The starting design is a 91-residue minibinder that lays two helices against a cardiolipin synthase N-terminal domain-containing protein from Planococcaceae.

Target sequence: MGKKKNDSSMVGKAVTVAETALTLYTLQDVAKQKDFKMGNKLIWTPIVTFGKFVGPAAYYMFGRKSK

Starting design: MSKKELKKLAKLIIFIIEFILDFIISVIVTGIMYVANLIDAENGDEELEDKVVKKAQKEYIKYQIIKLNYIDDVEDALDDLIEELEEEENN

Here is the predicted structure of the unmutated complex.
């Protein structure tokens, strides 16, 4: 179980899990979109994958076509 | 340069390495998604496209699992090494 160091590591792991879930969901959304407000599927994919929380946020704000 | 600053520099280096690895996985995922985009453009086989998208997601998950298991251990090993070097230098 844990030392204090494990408590800090567990927070980092929780953040990484959240990042993973958001990125996976966002990748699925990018794959389903035919049209984008800005850019295209191949531009947003590395942004979403590399940018962690910021990448998906930018995608939903600027890339995803809103109705 | 103080020993605390040396520790911070070492942890910054580990952070930069993670940044580079994240970039590499983003390139791999983008390449797989490029294949998915070609399938959609060529014949519109939705089932095959979905399998390729899931492959991209799977590679990202594998990377994140590896990262969860090993990055903390590397940071711990570096901290231990720095402490060992400090002990040899001081006494």
């Amino acid at each position: 179980m844990g030392k204090k160091k494990n408590d800090s590591s567990m927070v980092g792991k929780a953040v990484t899990v959240a990042e993973t879930a958001l990125t996976l969901y966002t990748l699925q959304d990018v794959a389903k979109q035919k049209d984008f407000k800005m850019g295209n599927k191949l531009i947003w994919t590395p942004i979403v994958t590399f940018g962690k929380f910021v990448g998906p946020a930018a995608y939903y704000m600027f890339g995803r076509k809103s109705k | 340069m103080s020993k605390k600053e040396l520790k911070k520099l070492a942890k910054l280096i580990i952070f930069i390495i993670e940044f580079i690895l994240d970039f590499i996985i983003s390139v791999i995922v983008t390449g797989i998604m490029y294949v998915a985009n070609l399938i959609d453009a060529e014949n519109g086989d939705e089932e095959l496209e979905d399998k390729v998208v899931k492959k991209a997601q799977k590679e990202y998950i594998k990377y994140q699992i590896i990262k969860l298991n090993y990055i903390d251990d590397v940071e711990d090993a570096l901290d231990d090494l720095i402490e060992e070097l400090e002990e040899e230098e001081n006494n």

Binder helix 1 runs along target L42, T45, P46, T49 and F50. Helix 2 covers the target helix bearing T16, T20 and L24, with binder Y60 near the middle. Acidic binder residues pair with target K5, K41 and K52. Below, residues belong to the binder unless marked as the target's. All structures and binding effects here are computed, not measured, and may be mistaken.

## Variant 1: M33Y/K67I/L68T

In the M33Y/K67I/L68T variant, predicted recognition of the target is far poorer than in the starting design. Originally, M33 rests against target A31 and T45, L68 meets target K13 and T16, and K67 sits near target K52. The variant cannot be placed reliably, so there are no new contacts to explain the loss.

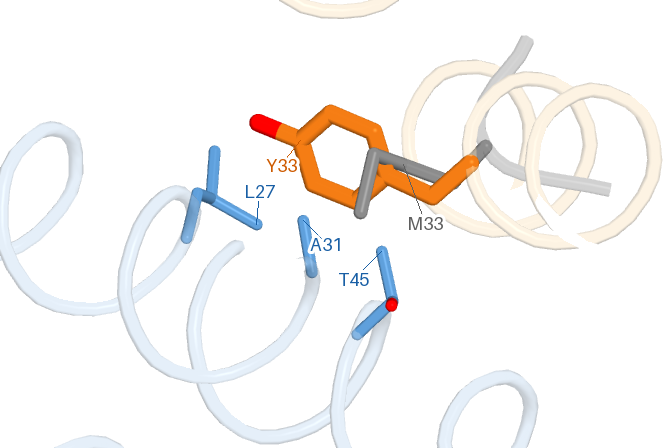
M33Y, overlaid on the earlier pose beside target L27, A31 and T45, with the old side chain gray, the new one orange and target residues blue. Dashes in these pictures mark polar contacts in a single prediction; the text goes by what most predictions agree on, which may be fewer bonds.

## Variant 2: F23L/N37A/Y60D

F23L/N37A/Y60D is predicted to weaken binding. L23 and A37 keep their predecessors' partners. Y60, however, hydrogen-bonds to target E19 and lies against target T20, T23 and T49, whereas D60 only grazes the surface. Losing the ring is the likeliest cause, though two polar contacts elsewhere also disappear.

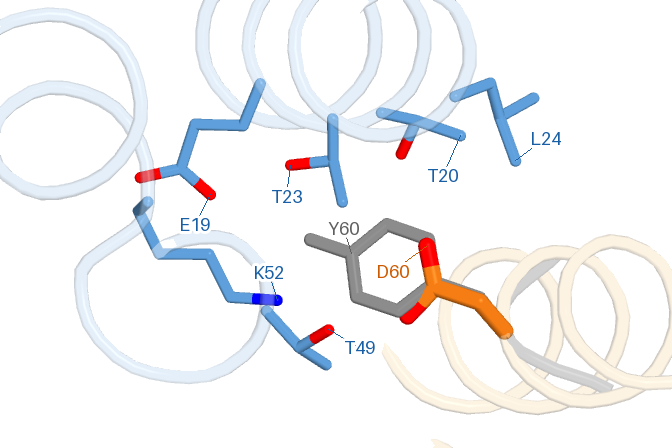
Y60D with target E19, T20, T23, L24, T49 and K52.

## Variant 3: Y60H/D79E

Against the starting design, Y60H/D79E loses heavily on predicted affinity. No dependable pose emerges. Since D79 hardly reaches target K5, suspicion falls on the smaller, more polar histidine at position 60.

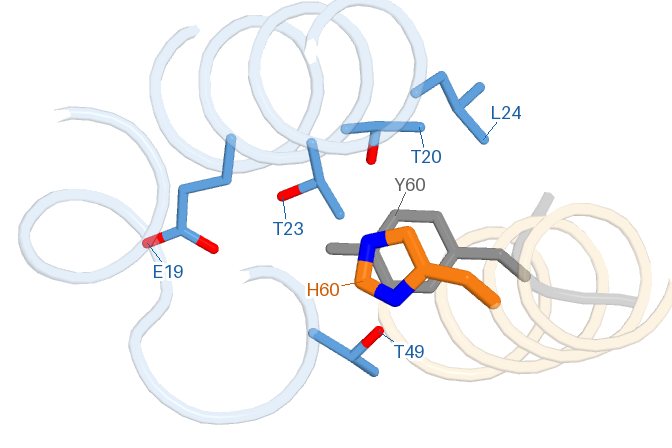
Y60H with target E19, T20, T23, L24 and T49.

## Variant 4: K67T/D72N

K67T/D72N is expected to yield a much looser binder. It removes a positive charge near target K52 and neutralizes D72, which hydrogen-bonds to target S9. Relieving repulsion would ordinarily help, and without a trustworthy pose the loss remains unexplained.

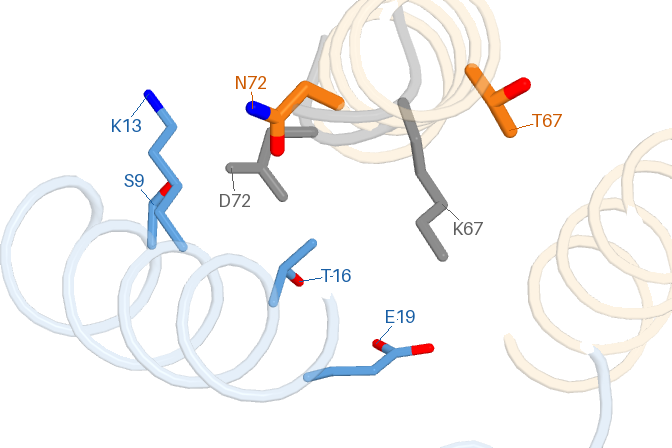
D72N and K67T, overlaid on the earlier pose, with target S9, K13, T16 and E19.

## Variant 5: N37Y/Q57M/L68M

N37Y/Q57M/L68M is expected to strengthen the complex. Where N37 meets only target K41, Y37 also reaches target A31 and hydrogen-bonds to target T45. M57 gives up glutamine's hydrogen bonds but lies against target L24 and Q28, and M68 keeps leucine's partners. The tyrosine's reach and a nonpolar neighbor for target L24 plausibly outweigh losses elsewhere, including the salt bridge from E49 to target K41. All three substitutions carry forward into the best design so far.

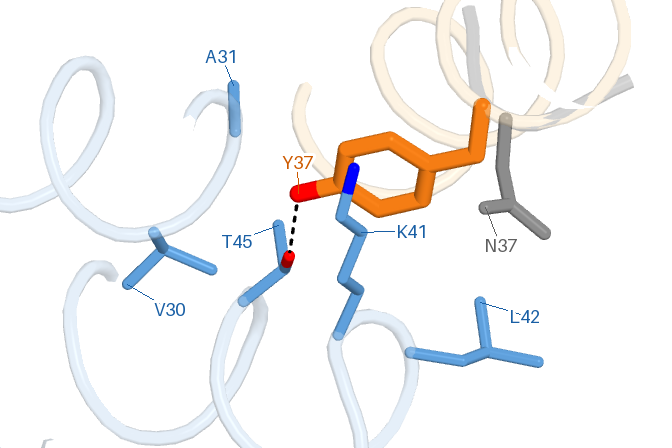
N37Y with target V30, A31, K41, L42 and T45.

## Variant 6: S26L/I61K

For S26L/I61K, the computed verdict is beneficial. L26 trades serine's hydrogen bond to the backbone of target P46 for packing against that residue, while staying on target T49 and F50. K61 loses isoleucine's contact with target L24. Elsewhere, Y34 gains a hydrogen bond to the backbone of target L42 and M57 reaches target L27, so the benefit may be partly indirect. Both substitutions are kept.

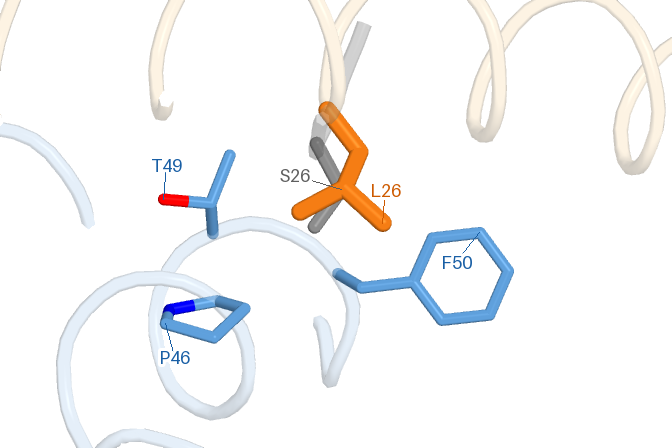
S26L with target P46, T49 and F50.

## Variant 7: L26G/V29T/D40E

In the L26G/V29T/D40E variant, modelled recognition improves over the best design so far. G26 gives up most of leucine's contact, T29 stays on target T49, and E40 has no stable partner. Contacts shift along helix 1: F23, M33 and Y34 gain target F50, L27 and T45 respectively, while F19 and D22 leave target F50 and E18 loses target K52. Removing bulk at position 26 may let the helix settle differently. This becomes the best design so far.

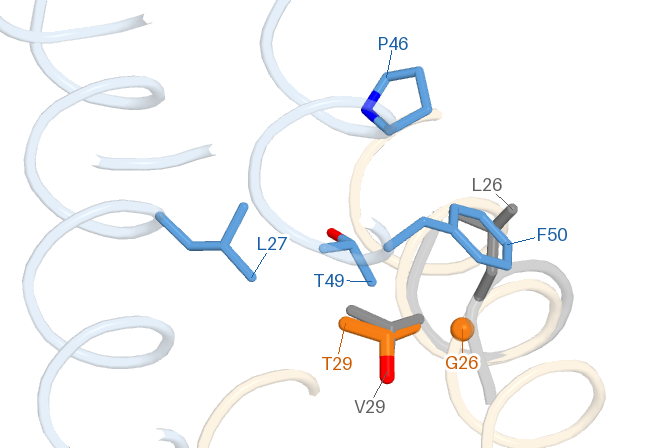
L26G and V29T with target L27, P46, T49 and F50.

## Variant 8: V27T/T30V/E47K

V27T/T30V/E47K leaves predicted binding about unchanged. Positions 27 and 47 make little or no contact. V30 extends from target P46 to target T45 and T49, but F23 leaves target F50, perhaps cancelling the gain. The substitutions are not kept.

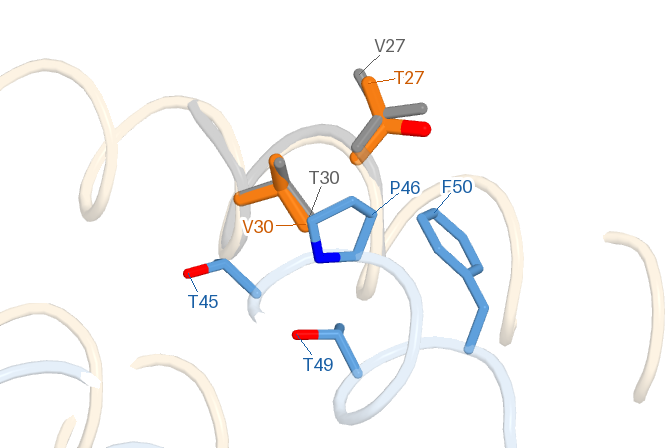
T30V and V27T with target T45, P46, T49 and F50.

## Variant 9: K4P/K54G/E88A

Against the best design so far, K4P/K54G/E88A roughly ties on predicted affinity. None of these positions holds a target contact before or after, which probably explains the tie, although proline and glycine generally destabilize helices. None is carried forward.

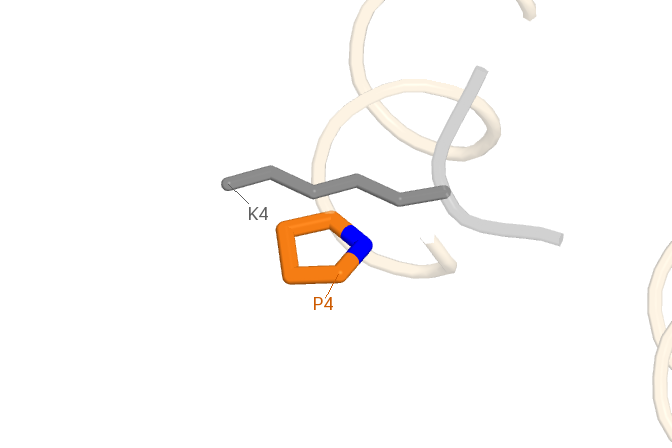
K4P, with no target residue close enough to draw.

## Variant 10: T30L/E46W/K67Q

T30L/E46W/K67Q yields a much looser binder in the prediction. W46 cannot keep glutamate's salt bridge with target K34, and Q67 finds no lasting partner. L30 adds contact with target T45 and F50, but Y34 loses target T45 and P46. Both the missing charge pair and crowding of Y34 could contribute.

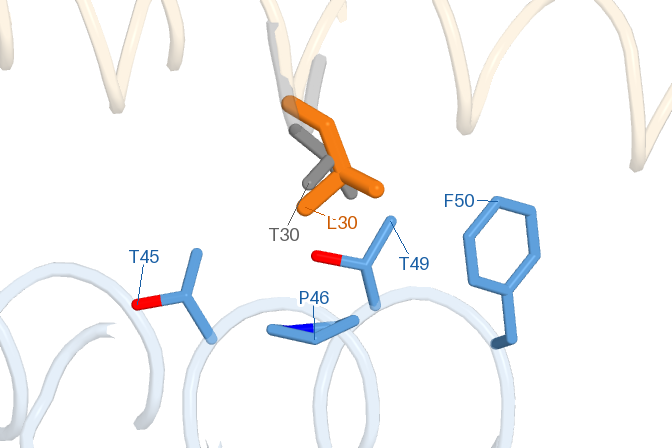
T30L with target T45, P46, T49 and F50.

## Variant 11: T30Y/Y37M/D50S

T30Y/Y37M/D50S is expected to weaken the complex. M37 touches target K41 and L42 but lacks tyrosine's contact with target A31 and hydrogen bond to target T45. Y30 reaches target T45, while Y34 loses both that contact and its hydrogen bond to target L42. Position 50 stays off the interface, so disruption around Y34 and Y37 seems responsible.

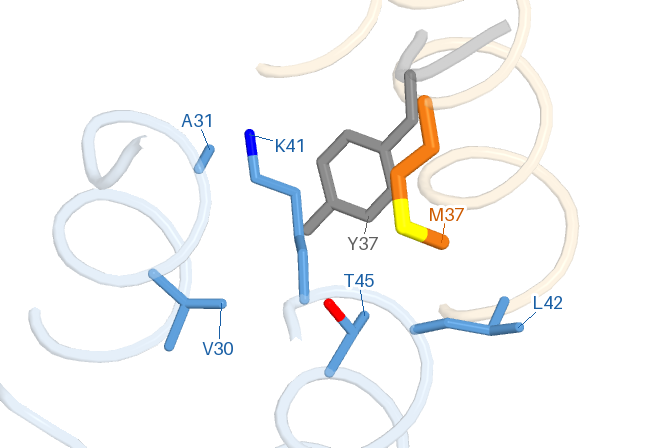
Y37M with target V30, A31, K41, L42 and T45.

## Variant 12: M57W/Y60H/D76Q

For M57W/Y60H/D76Q, the computed verdict is strongly detrimental. M57 and Y60 together cover target T20, T23, L24, L27 and Q28, whereas their replacements retain only target L24. A rigid tryptophan may fit poorly where methionine can bend. Q76 also forfeits the salt bridge with target K5.

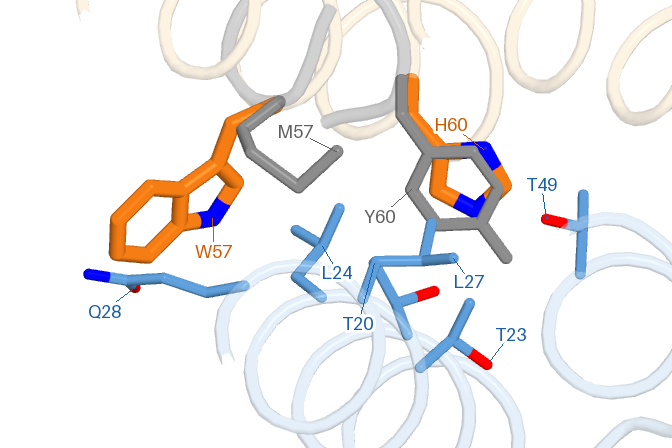
Y60H and M57W with target T20, T23, L24, L27, Q28 and T49.

## Variant 13: Y34L/M68Q/E75T

In the Y34L/M68Q/E75T variant, predicted recognition is far poorer than in the best design so far. L34 still touches target L42 but loses the backbone hydrogen bond and the reach to target T45 and P46. Q68 hydrogen-bonds to target T16 but gives up methionine's contact with target V17. Position 75 has little contact to lose. New polar contacts apparently do not repay the lost packing.

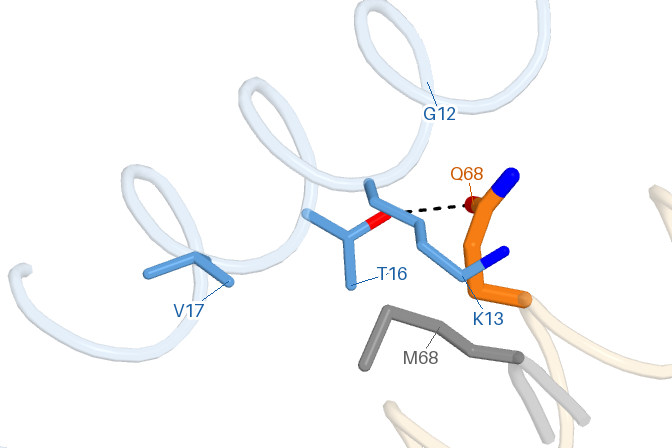
M68Q with target G12, K13, T16 and V17.

## Variant 14: D22N/V27A/E49D

D22N/V27A/E49D leaves modelled binding about the same. Salt bridges from D22 to target K52 and from E49 to target K41 disappear, as does that from E46 to target K34. E40 picks up target K34 and K41, which may compensate, and position 27 still only brushes target F50. The best design so far stands.

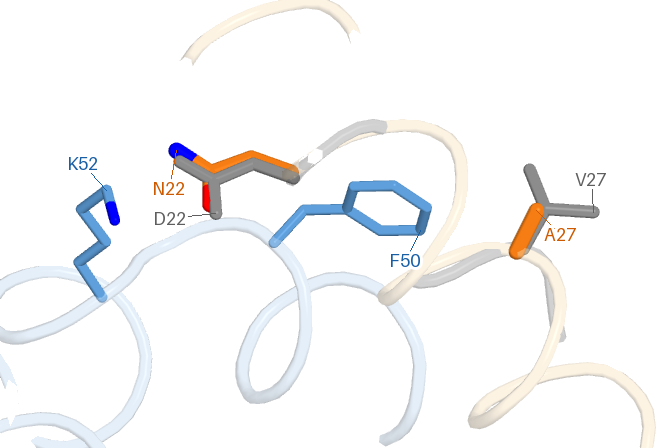
D22N and V27A with target F50 and K52.

## Variant 15: M57A/Y60L/K67R

Against the best design so far, M57A/Y60L/K67R loses by a wide margin on predicted affinity. The smaller A57 and L60 keep only target L24 from the broad patch their predecessors cover. A new hydrogen bond from R67 to target T16 seems unable to make up the difference.

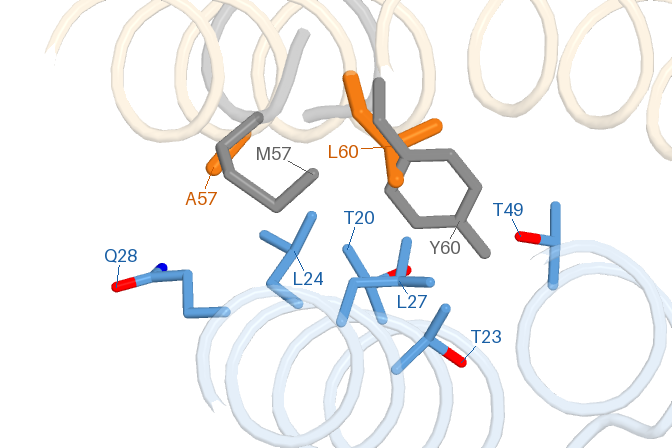
Y60L and M57A with target T20, T23, L24, L27, Q28 and T49.

## Variant 16: T29A/E46H/M68Y

T29A/E46H/M68Y is predicted to yield a much looser binder. A29 scarcely reaches target T49, H46 loses the salt bridge with target K34, and Y68 meets target K13 instead of target T16 and V17. D76 also loses target K5. Each substitution sacrifices a contact, so none can be singled out.

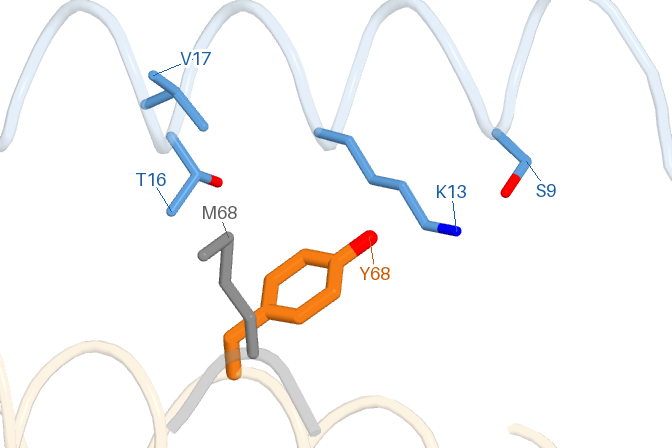
M68Y with target S9, K13, T16 and V17.

## What this target wants

The best design overall is variant 7, predicted to bind far better than the start, with a confidently modelled interface. It carries S26G/V29T/N37Y/D40E/Q57M/I61K/L68M.

Final design: MSKKELKKLAKLIIFIIEFILDFIIGVITTGIMYVAYLIEAENGDEELEDKVVKKAMKEYKKYQIIKMNYIDDVEDALDDLIEELEEEENN

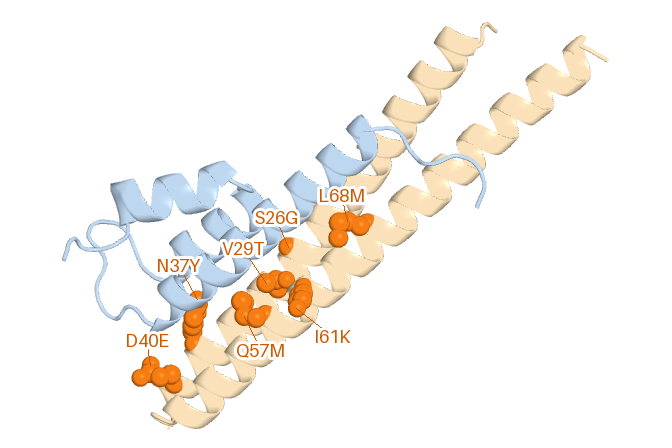
The final complex, with the target pale blue, the binder pale orange and side chains that differ from the start as orange spheres.

Because substitutions come in groups, preferences at single positions are inferences. On helix 1, the predictions favor tyrosines at 34 and 37, which combine ring packing with hydrogen bonds to target L42 and T45, supported by M33. Position 30 suits a compact threonine or valine, and position 26 needs no bulk.

On helix 2, they favor tyrosine at 60 over target T20, T23 and L24, flanked by flexible, nonpolar methionines at 57 and 68. Acidic residues at 46 and 76 suit target K34 and K5, although some salt bridges appear exchangeable when another acid takes over.

The predictions argue against replacing Y60, enlarging position 30, shrinking position 57, or putting aromatic or polar residues in place of M57 and M68. They also counsel caution with K67: despite its like-charged neighbor, target K52, every variant that replaces it fares far worse, always alongside other substitutions.